Minibinder designs against the Tn10 TetD protein

The target was the transposon Tn10 TetD protein from Burkholderiales.

Target sequence: MPDLLPLPPCATAALGLPPAIARALTHIGLNLGQPLQLEELAAVAGLSIWRFSTVFRHAMGTSPHRYVCARRVERAEKLLRQGMSVARVASETGFYDQSHFSRHFKNALGLTPGRYRAINSHDSPEPQASDSQAFATRFSA

Starting binder sequence: MTKEEIRELASIMWDITEYDSEYAGRPPKSKSEFRSYAAEKMKDDNGELQISEEDADAIIEVAWEEGAQ

This is the structural model for those sequences.
Amino acid sequence: MPDLLPLPPCATAALGLPPAIARALTHIGLNLGQPLQLEELAAVAGLSIWRFSTVFRHAMGTSPHRYVCARRVERAEKLLRQGMSVARVASETGFYDQSHFSRHFKNALGLTPGRYRAINSHDSPEPQASDSQAFATRFSA
Amino acid sequence: MTKEEIRELASIMWDITEYDSEYAGRPPKSKSEFRSYAAEKMKDDNGELQISEEDADAIIEVAWEEGAQ
């Protein structure tokens, strides 16, 4: 690839991120929906797994695993807005365990994927009447 | 190397272990297996440790105790 894309130069290089880490971040962003092995990220950065993980934590303030999960949650957010079921979203964003997905999602956004989907997803045509009755029943019980 | 630095590096070692086995979730089954695994992960691109063997062993010990629990 031609020196790849223009790196996000004002964000990473100007802030003193090592170029190796900037490459890894770009690679993560382009491949969120696919398996991303730590060995692959380290190779893109040109570092051993040990050095990559150490330098990444130092430069980013978080581990590679936490960073990838956070970026996958961002992608999952968009899919939930489109009305995709929680189970499918977890599967399509690389999360194997739906419980693990839900925990990371809630930690990042403050609500469960199911609630996020219900509030922000595809438009229930007329939720006012039915939803109001359901809510009233729940509060009365 | 300070004790605080050893603990931070031990935390990084455990993160590597968990990520390297993402969905398998398989921690090393024994301390001996973990030690061999961790020692290989600490080597640089030339296959050499950047730190003393004593410091590496301390990192491995802390990582096993804190991450394998």

Every structure and binding outcome described here was computed, not measured.

The first mutant, E22T, had essentially no predicted effect on binding. In the binder's first helix, E22 had formed a salt bridge with the target's R72, whereas the shorter, uncharged threonine rested against the target's H65. Either the salt bridge was worth little or the new packing made up for it. The starting sequence remained the working design.

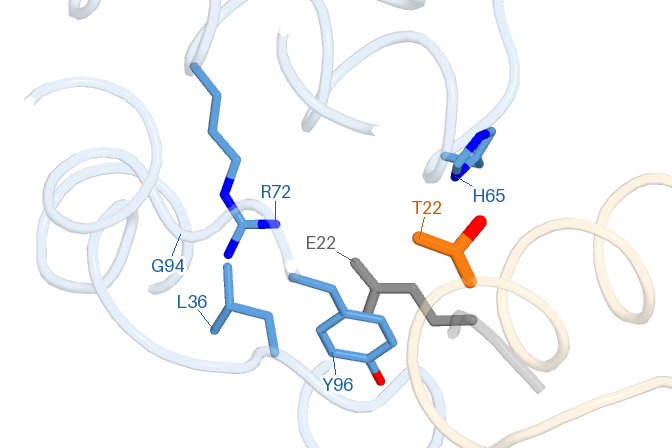
E22T near the target's H65 and R72, with the old side chain in gray, the new one in orange and target residues in blue. Here and below, any dashes link polar atoms that lie close in one sampled model; the description keeps to bonds found in a majority of the models.

Compared with the working design, M13L was predicted to bind better. Both methionine and leucine at this first-helix position lay against the target's W50, so the partner did not change. Leucine is similar in size but less flexible and favors helices, and it may have offered the tryptophan ring a better-fitting hydrophobic surface. The swap was carried forward.

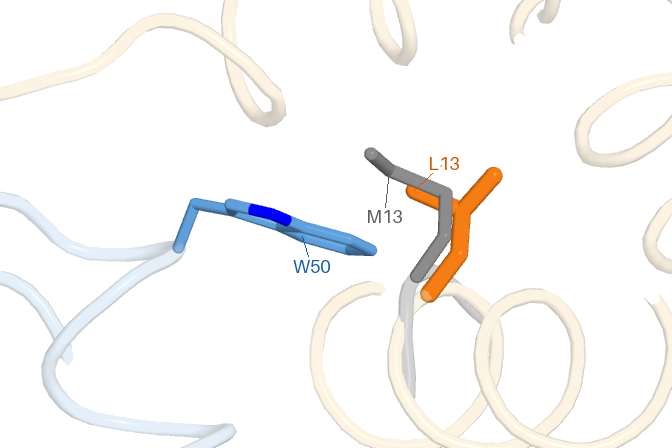
M13L beside the target's W50.

With Q50L, predicted binding went down. The binder's Q50, in a loop, had made no lasting contact with the target, and leucine only grazed the target's W50. Elsewhere, hydrogen bonds disappeared between the binder's S11 and the target's R57, and between the binder's D45 and the backbone of the target's S48. The leucine may have unsettled the loop while burying too little surface to compensate. Glutamine was retained.

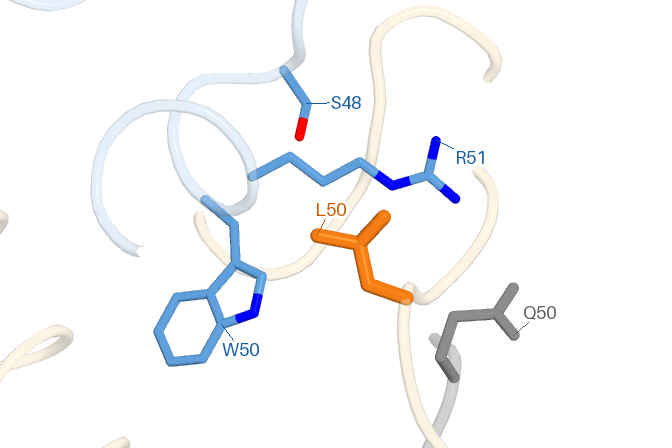
Q50L with the target's S48, W50 and R51.

The modelled interaction suffered badly in the Y19I mutant. From the first helix, Y19 had hydrogen-bonded to the backbone of the target's L36 and nestled among its L36, Q37, L38, L41, P64 and H65. The mutant could not be placed reliably on the target, so its contacts were unknown. Isoleucine lacks tyrosine's reach, flat ring and hydroxyl, which suggested that hydrophobicity alone was not enough here. The swap was dropped.

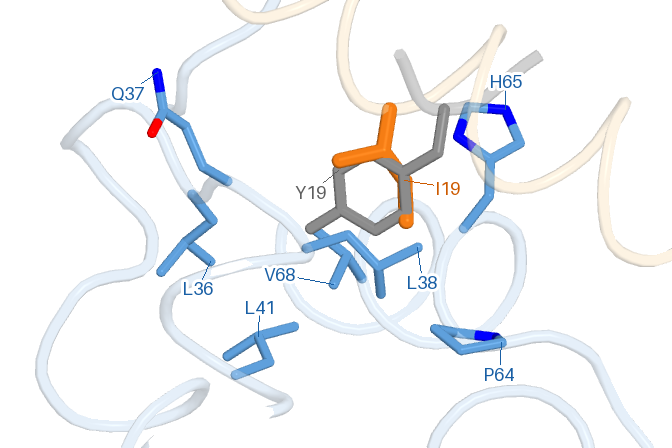
Y19I among the target's L36, Q37, L38, L41, P64 and H65.

Introduced at the same position, Y19R severely impaired predicted binding, and again no trustworthy binding arrangement emerged. Arginine is long and can donate hydrogen bonds, but it would bring a flexible, charged side chain into the largely nonpolar pocket that the tyrosine had filled. Together, the two swaps pointed to a need for the aromatic ring, its hydroxyl or both. Y19 stayed.

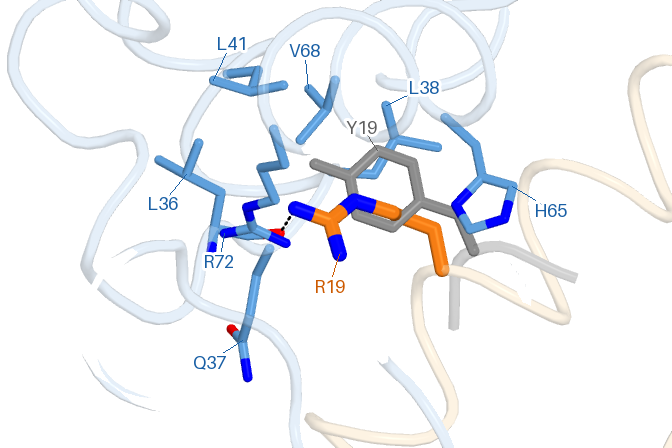
Y19R with the target's L36, Q37, L38, L41 and H65.

D44Q was about neutral for predicted binding. D44, in a binder loop, had only brushed the target's S48, and glutamine made no persistent contact. The binder's Y23 gained packing and a hydrogen bond to the backbone at the target's L36, and the binder's D45 came against the target's W50. Meanwhile, the binder's K41 left the target's I49, and the S11 and D45 hydrogen bonds lost with Q50L vanished here too, so losing them was not necessarily costly. The working design was unchanged.

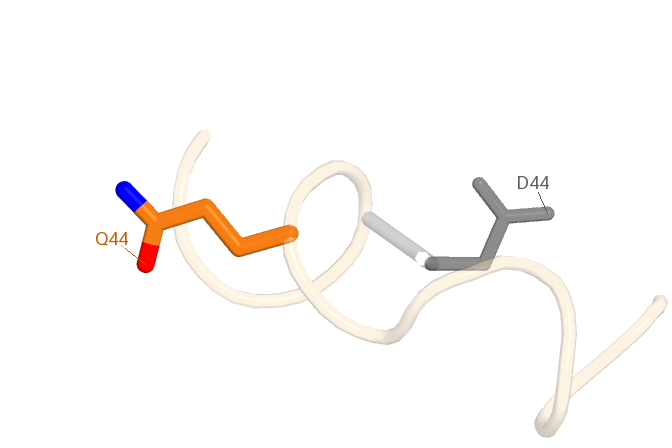
D44Q, with the old binder laid onto the new pose and no target residue close enough to be drawn.

Against the working design, L13F came out far worse in the prediction. Leucine had sat against the target's W50, but with phenylalanine the complex could not be modelled with confidence. Although aromatic rings often pair well, this site had accepted only the slimmer methionine and leucine, so the rigid ring probably did not fit. Leucine was kept.

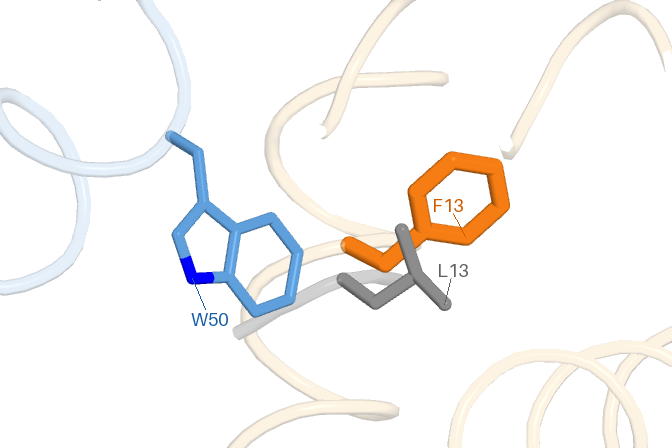
L13F beside the target's W50.

Predicted binding went up with D45E. In the binder's loop, aspartate had both touched the target's S48 and hydrogen-bonded to its backbone. Glutamate, with the same charge and an extra methylene, kept only the packing, and the binder's K41 also stopped packing against the target's I49. The contacts did not explain the gain, though a longer side chain may have let the loop sit more comfortably. E45 joined L13 in the working design.

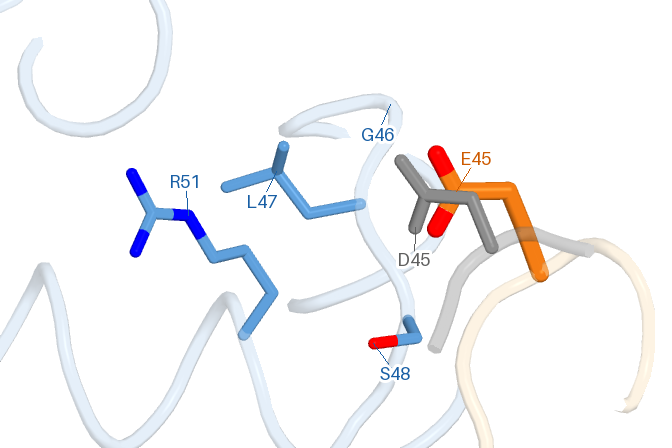
D45E near the target's G46, L47, S48 and R51.

The computed interaction was much weaker for the I16F mutant. I16, in the first helix, had been wedged among the target's L38, I49, W50 and S53, and the phenylalanine version yielded no dependable pose. Both side chains are hydrophobic, so size and shape were the likelier problem: a site already filled by isoleucine may have had no room for a ring. The swap was discarded.

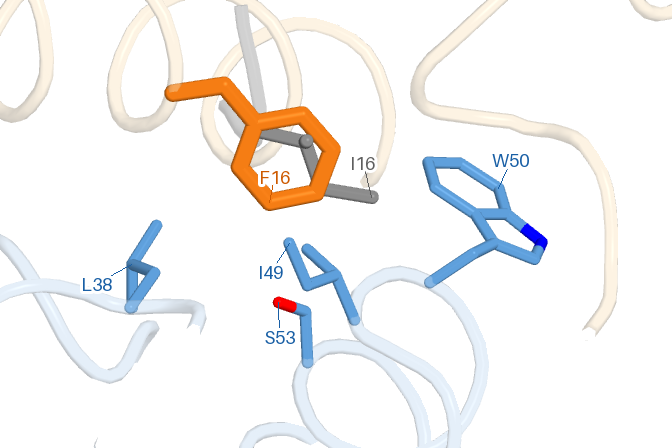
I16F among the target's L38, I49, W50 and S53.

K41R had little effect on predicted binding. From the binder's second helix, lysine had made glancing contact with the target's I49 and W50. Arginine kept the positive charge and settled more firmly against I49, while the binder's E22 picked up contact with the target's H104. These additions apparently mattered little, and the working design kept its lysine.

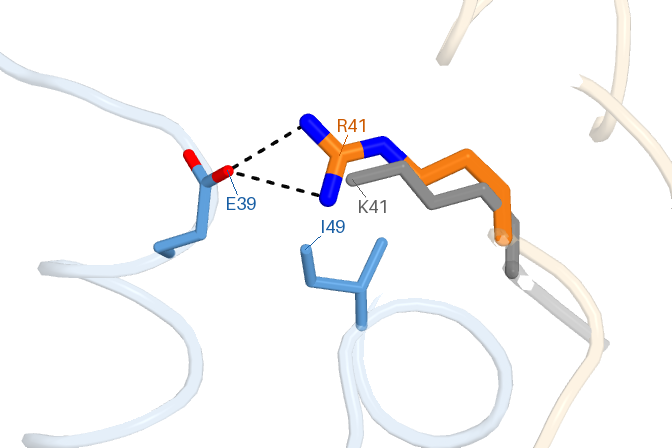
K41R near the target's E39 and I49.

Y19R, tried again now that the working design carried E45, was highly unfavorable in the prediction. Tyrosine's hydrogen bond to the backbone of the target's L36 and its packing in the surrounding pocket again gave way to a complex too uncertain to interpret. The loop swap had evidently not eased the dependence on Y19, which was retained.

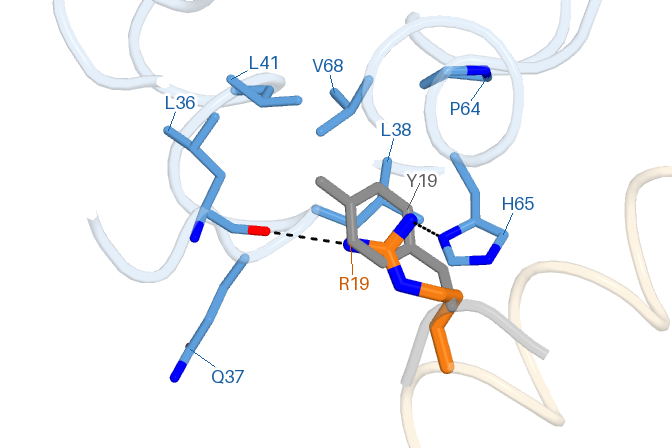
Y19R among the target's L36, Q37, L38, L41, P64 and H65.

Relative to the working design, I51E was predicted to bind better. The binder's I51, a loop residue, had no regular partner on the target. Glutamate formed a hydrogen bond with the target's W50, whose ring NH can donate to a carboxylate. The binder's I12 lost its packing against that tryptophan, but the new polar contact plausibly outweighed this. E51 was carried forward.

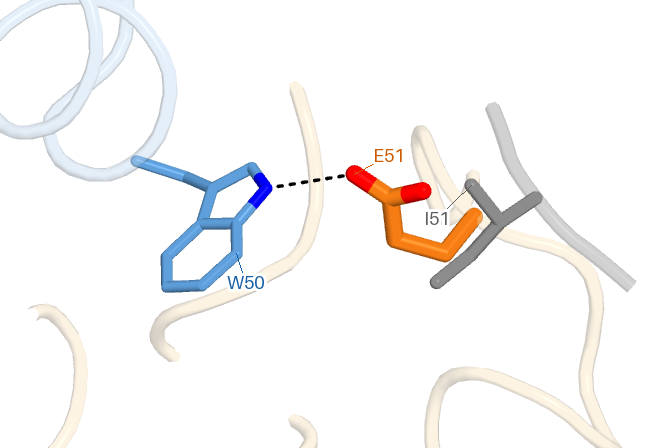
I51E beside the target's W50.

With S11E, predicted binding stayed about where it was. In the first helix, serine's hydrogen bond to the target's R57 became a glutamate salt bridge, but the binder's D15 lost its own bridge to that arginine, so one acid seemed simply to replace another. The binder's I12, K41 and Q50 gained contacts with the target's W50, I49 and S48 respectively, and the binder's Y23 lost contact with the target's Q37. The swap was not adopted.

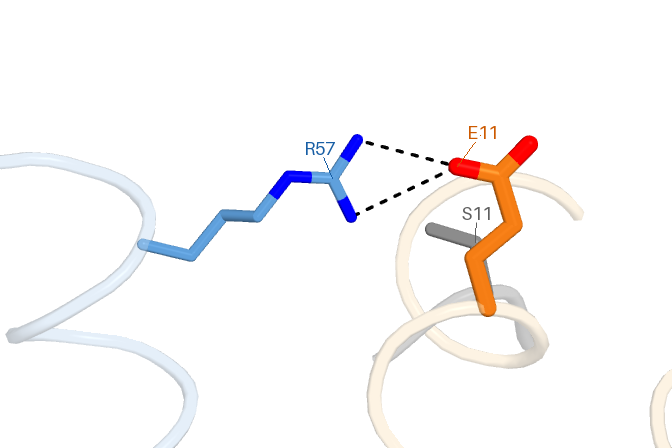
S11E beside the target's R57.

The modelled interaction suffered greatly with D44V. Valine made no consistent target contact where aspartate had skimmed the target's S48. The binder's S11 and E51 lost their hydrogen bonds to the target's R57 and W50, despite new packing of the binder's I12, E18 and Y19 against the target's W50, H65 and Q37. Since glutamine had been tolerated in an earlier working design, losing the charge was unlikely to be the whole cause. A nonpolar, beta-branched residue may instead have distorted the loop that carried E51. D44 stayed.

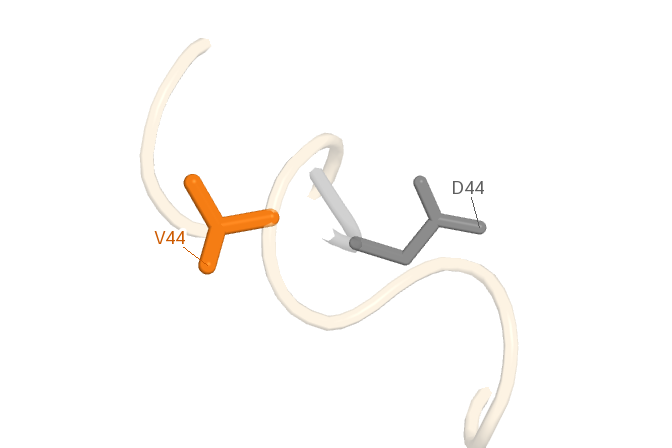
D44V, with the old binder laid onto the new pose and no target residue near enough to be drawn.

Placed in the binder's first helix, T17Y improved predicted binding. Neither threonine nor tyrosine kept up any contact with the target, so the interface offered no direct explanation. Removing a beta-branched residue next to the binder's I16 may have steadied the helix, or the ring may have packed within the binder itself. Y17 entered the working design.

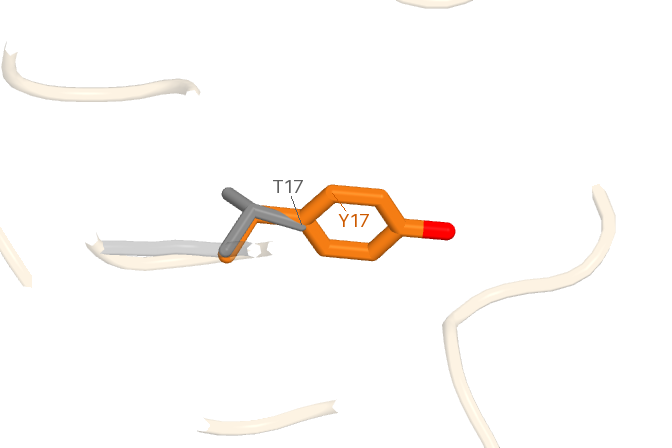
T17Y, with no target residue close enough to be drawn.

Y23R was unfavorable for predicted binding. In the working design, this first-helix tyrosine had no stable target contact, and arginine only skirted the target's P35, Q37 and Y96. The target's R57 lost both its hydrogen bond with the binder's S11 and its salt bridge with the binder's D15. New packing of the binder's E8 against R57 and a hydrogen bond from D15 to the target's S63 apparently did not compensate. Unlike S11E, this swap supplied no replacement salt bridge, which may explain the cost. It was dropped.

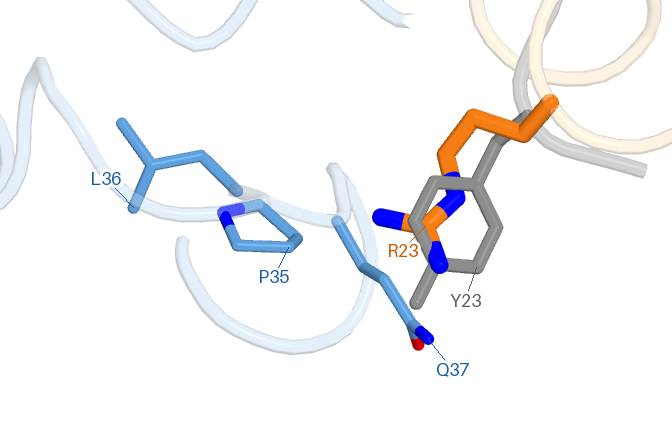
Y23R near the target's P35, L36 and Q37.

The best design overall combined M13L, D45E, I51E and T17Y. It was predicted to bind far better than the starting binder, with a confidently modelled interface.

Final binder sequence: MTKEEIRELASILWDIYEYDSEYAGRPPKSKSEFRSYAAEKMKDENGELQESEEDADAIIEVAWEEGAQ

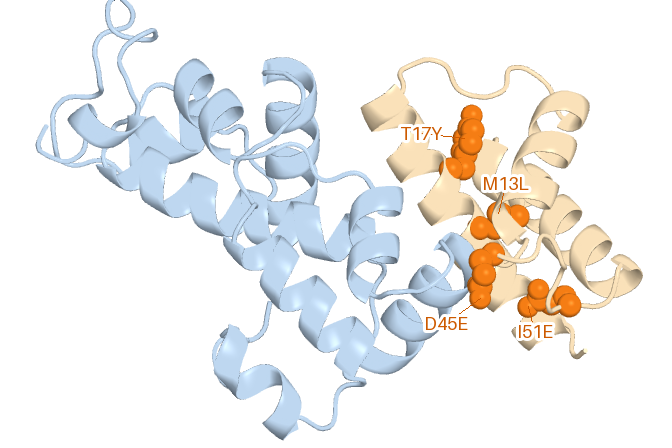
The whole final complex, with the target in pale blue, the binder in pale orange and the side chains that differ from the start as orange spheres.

For this target, the predictions favored a helix presenting closely fitted hydrophobic side chains. Binder position 19 called for tyrosine, reaching the backbone of the target's L36 and packing among its L36, L38, P64 and H65. Isoleucine suited position 16 and leucine position 13, both against the target's W50. The binder's L9 and M42 also covered that tryptophan, and its I12 lay against the target's S53, T54 and R57, though these three binder positions were never varied.

Around this core, the models favored polar side chains: glutamate at binder position 51 to hydrogen-bond with the target's W50, glutamate at 45, and an acid paired with the target's R57. In the final design, the binder's D15 bridged to both R57 and R66 of the target, with the binder's S11 also bonding to R57. The binder's E22 ended up hydrogen-bonded to the target's H65, H100 and H104, although threonine had been tolerated there at the start. Tyrosine was preferred at binder position 17 without directly engaging the target.

The predictions argued most strongly against phenylalanine at binder positions 13 and 16, isoleucine or arginine at 19 and valine at 44, and less strongly against leucine at 50 and arginine at 23.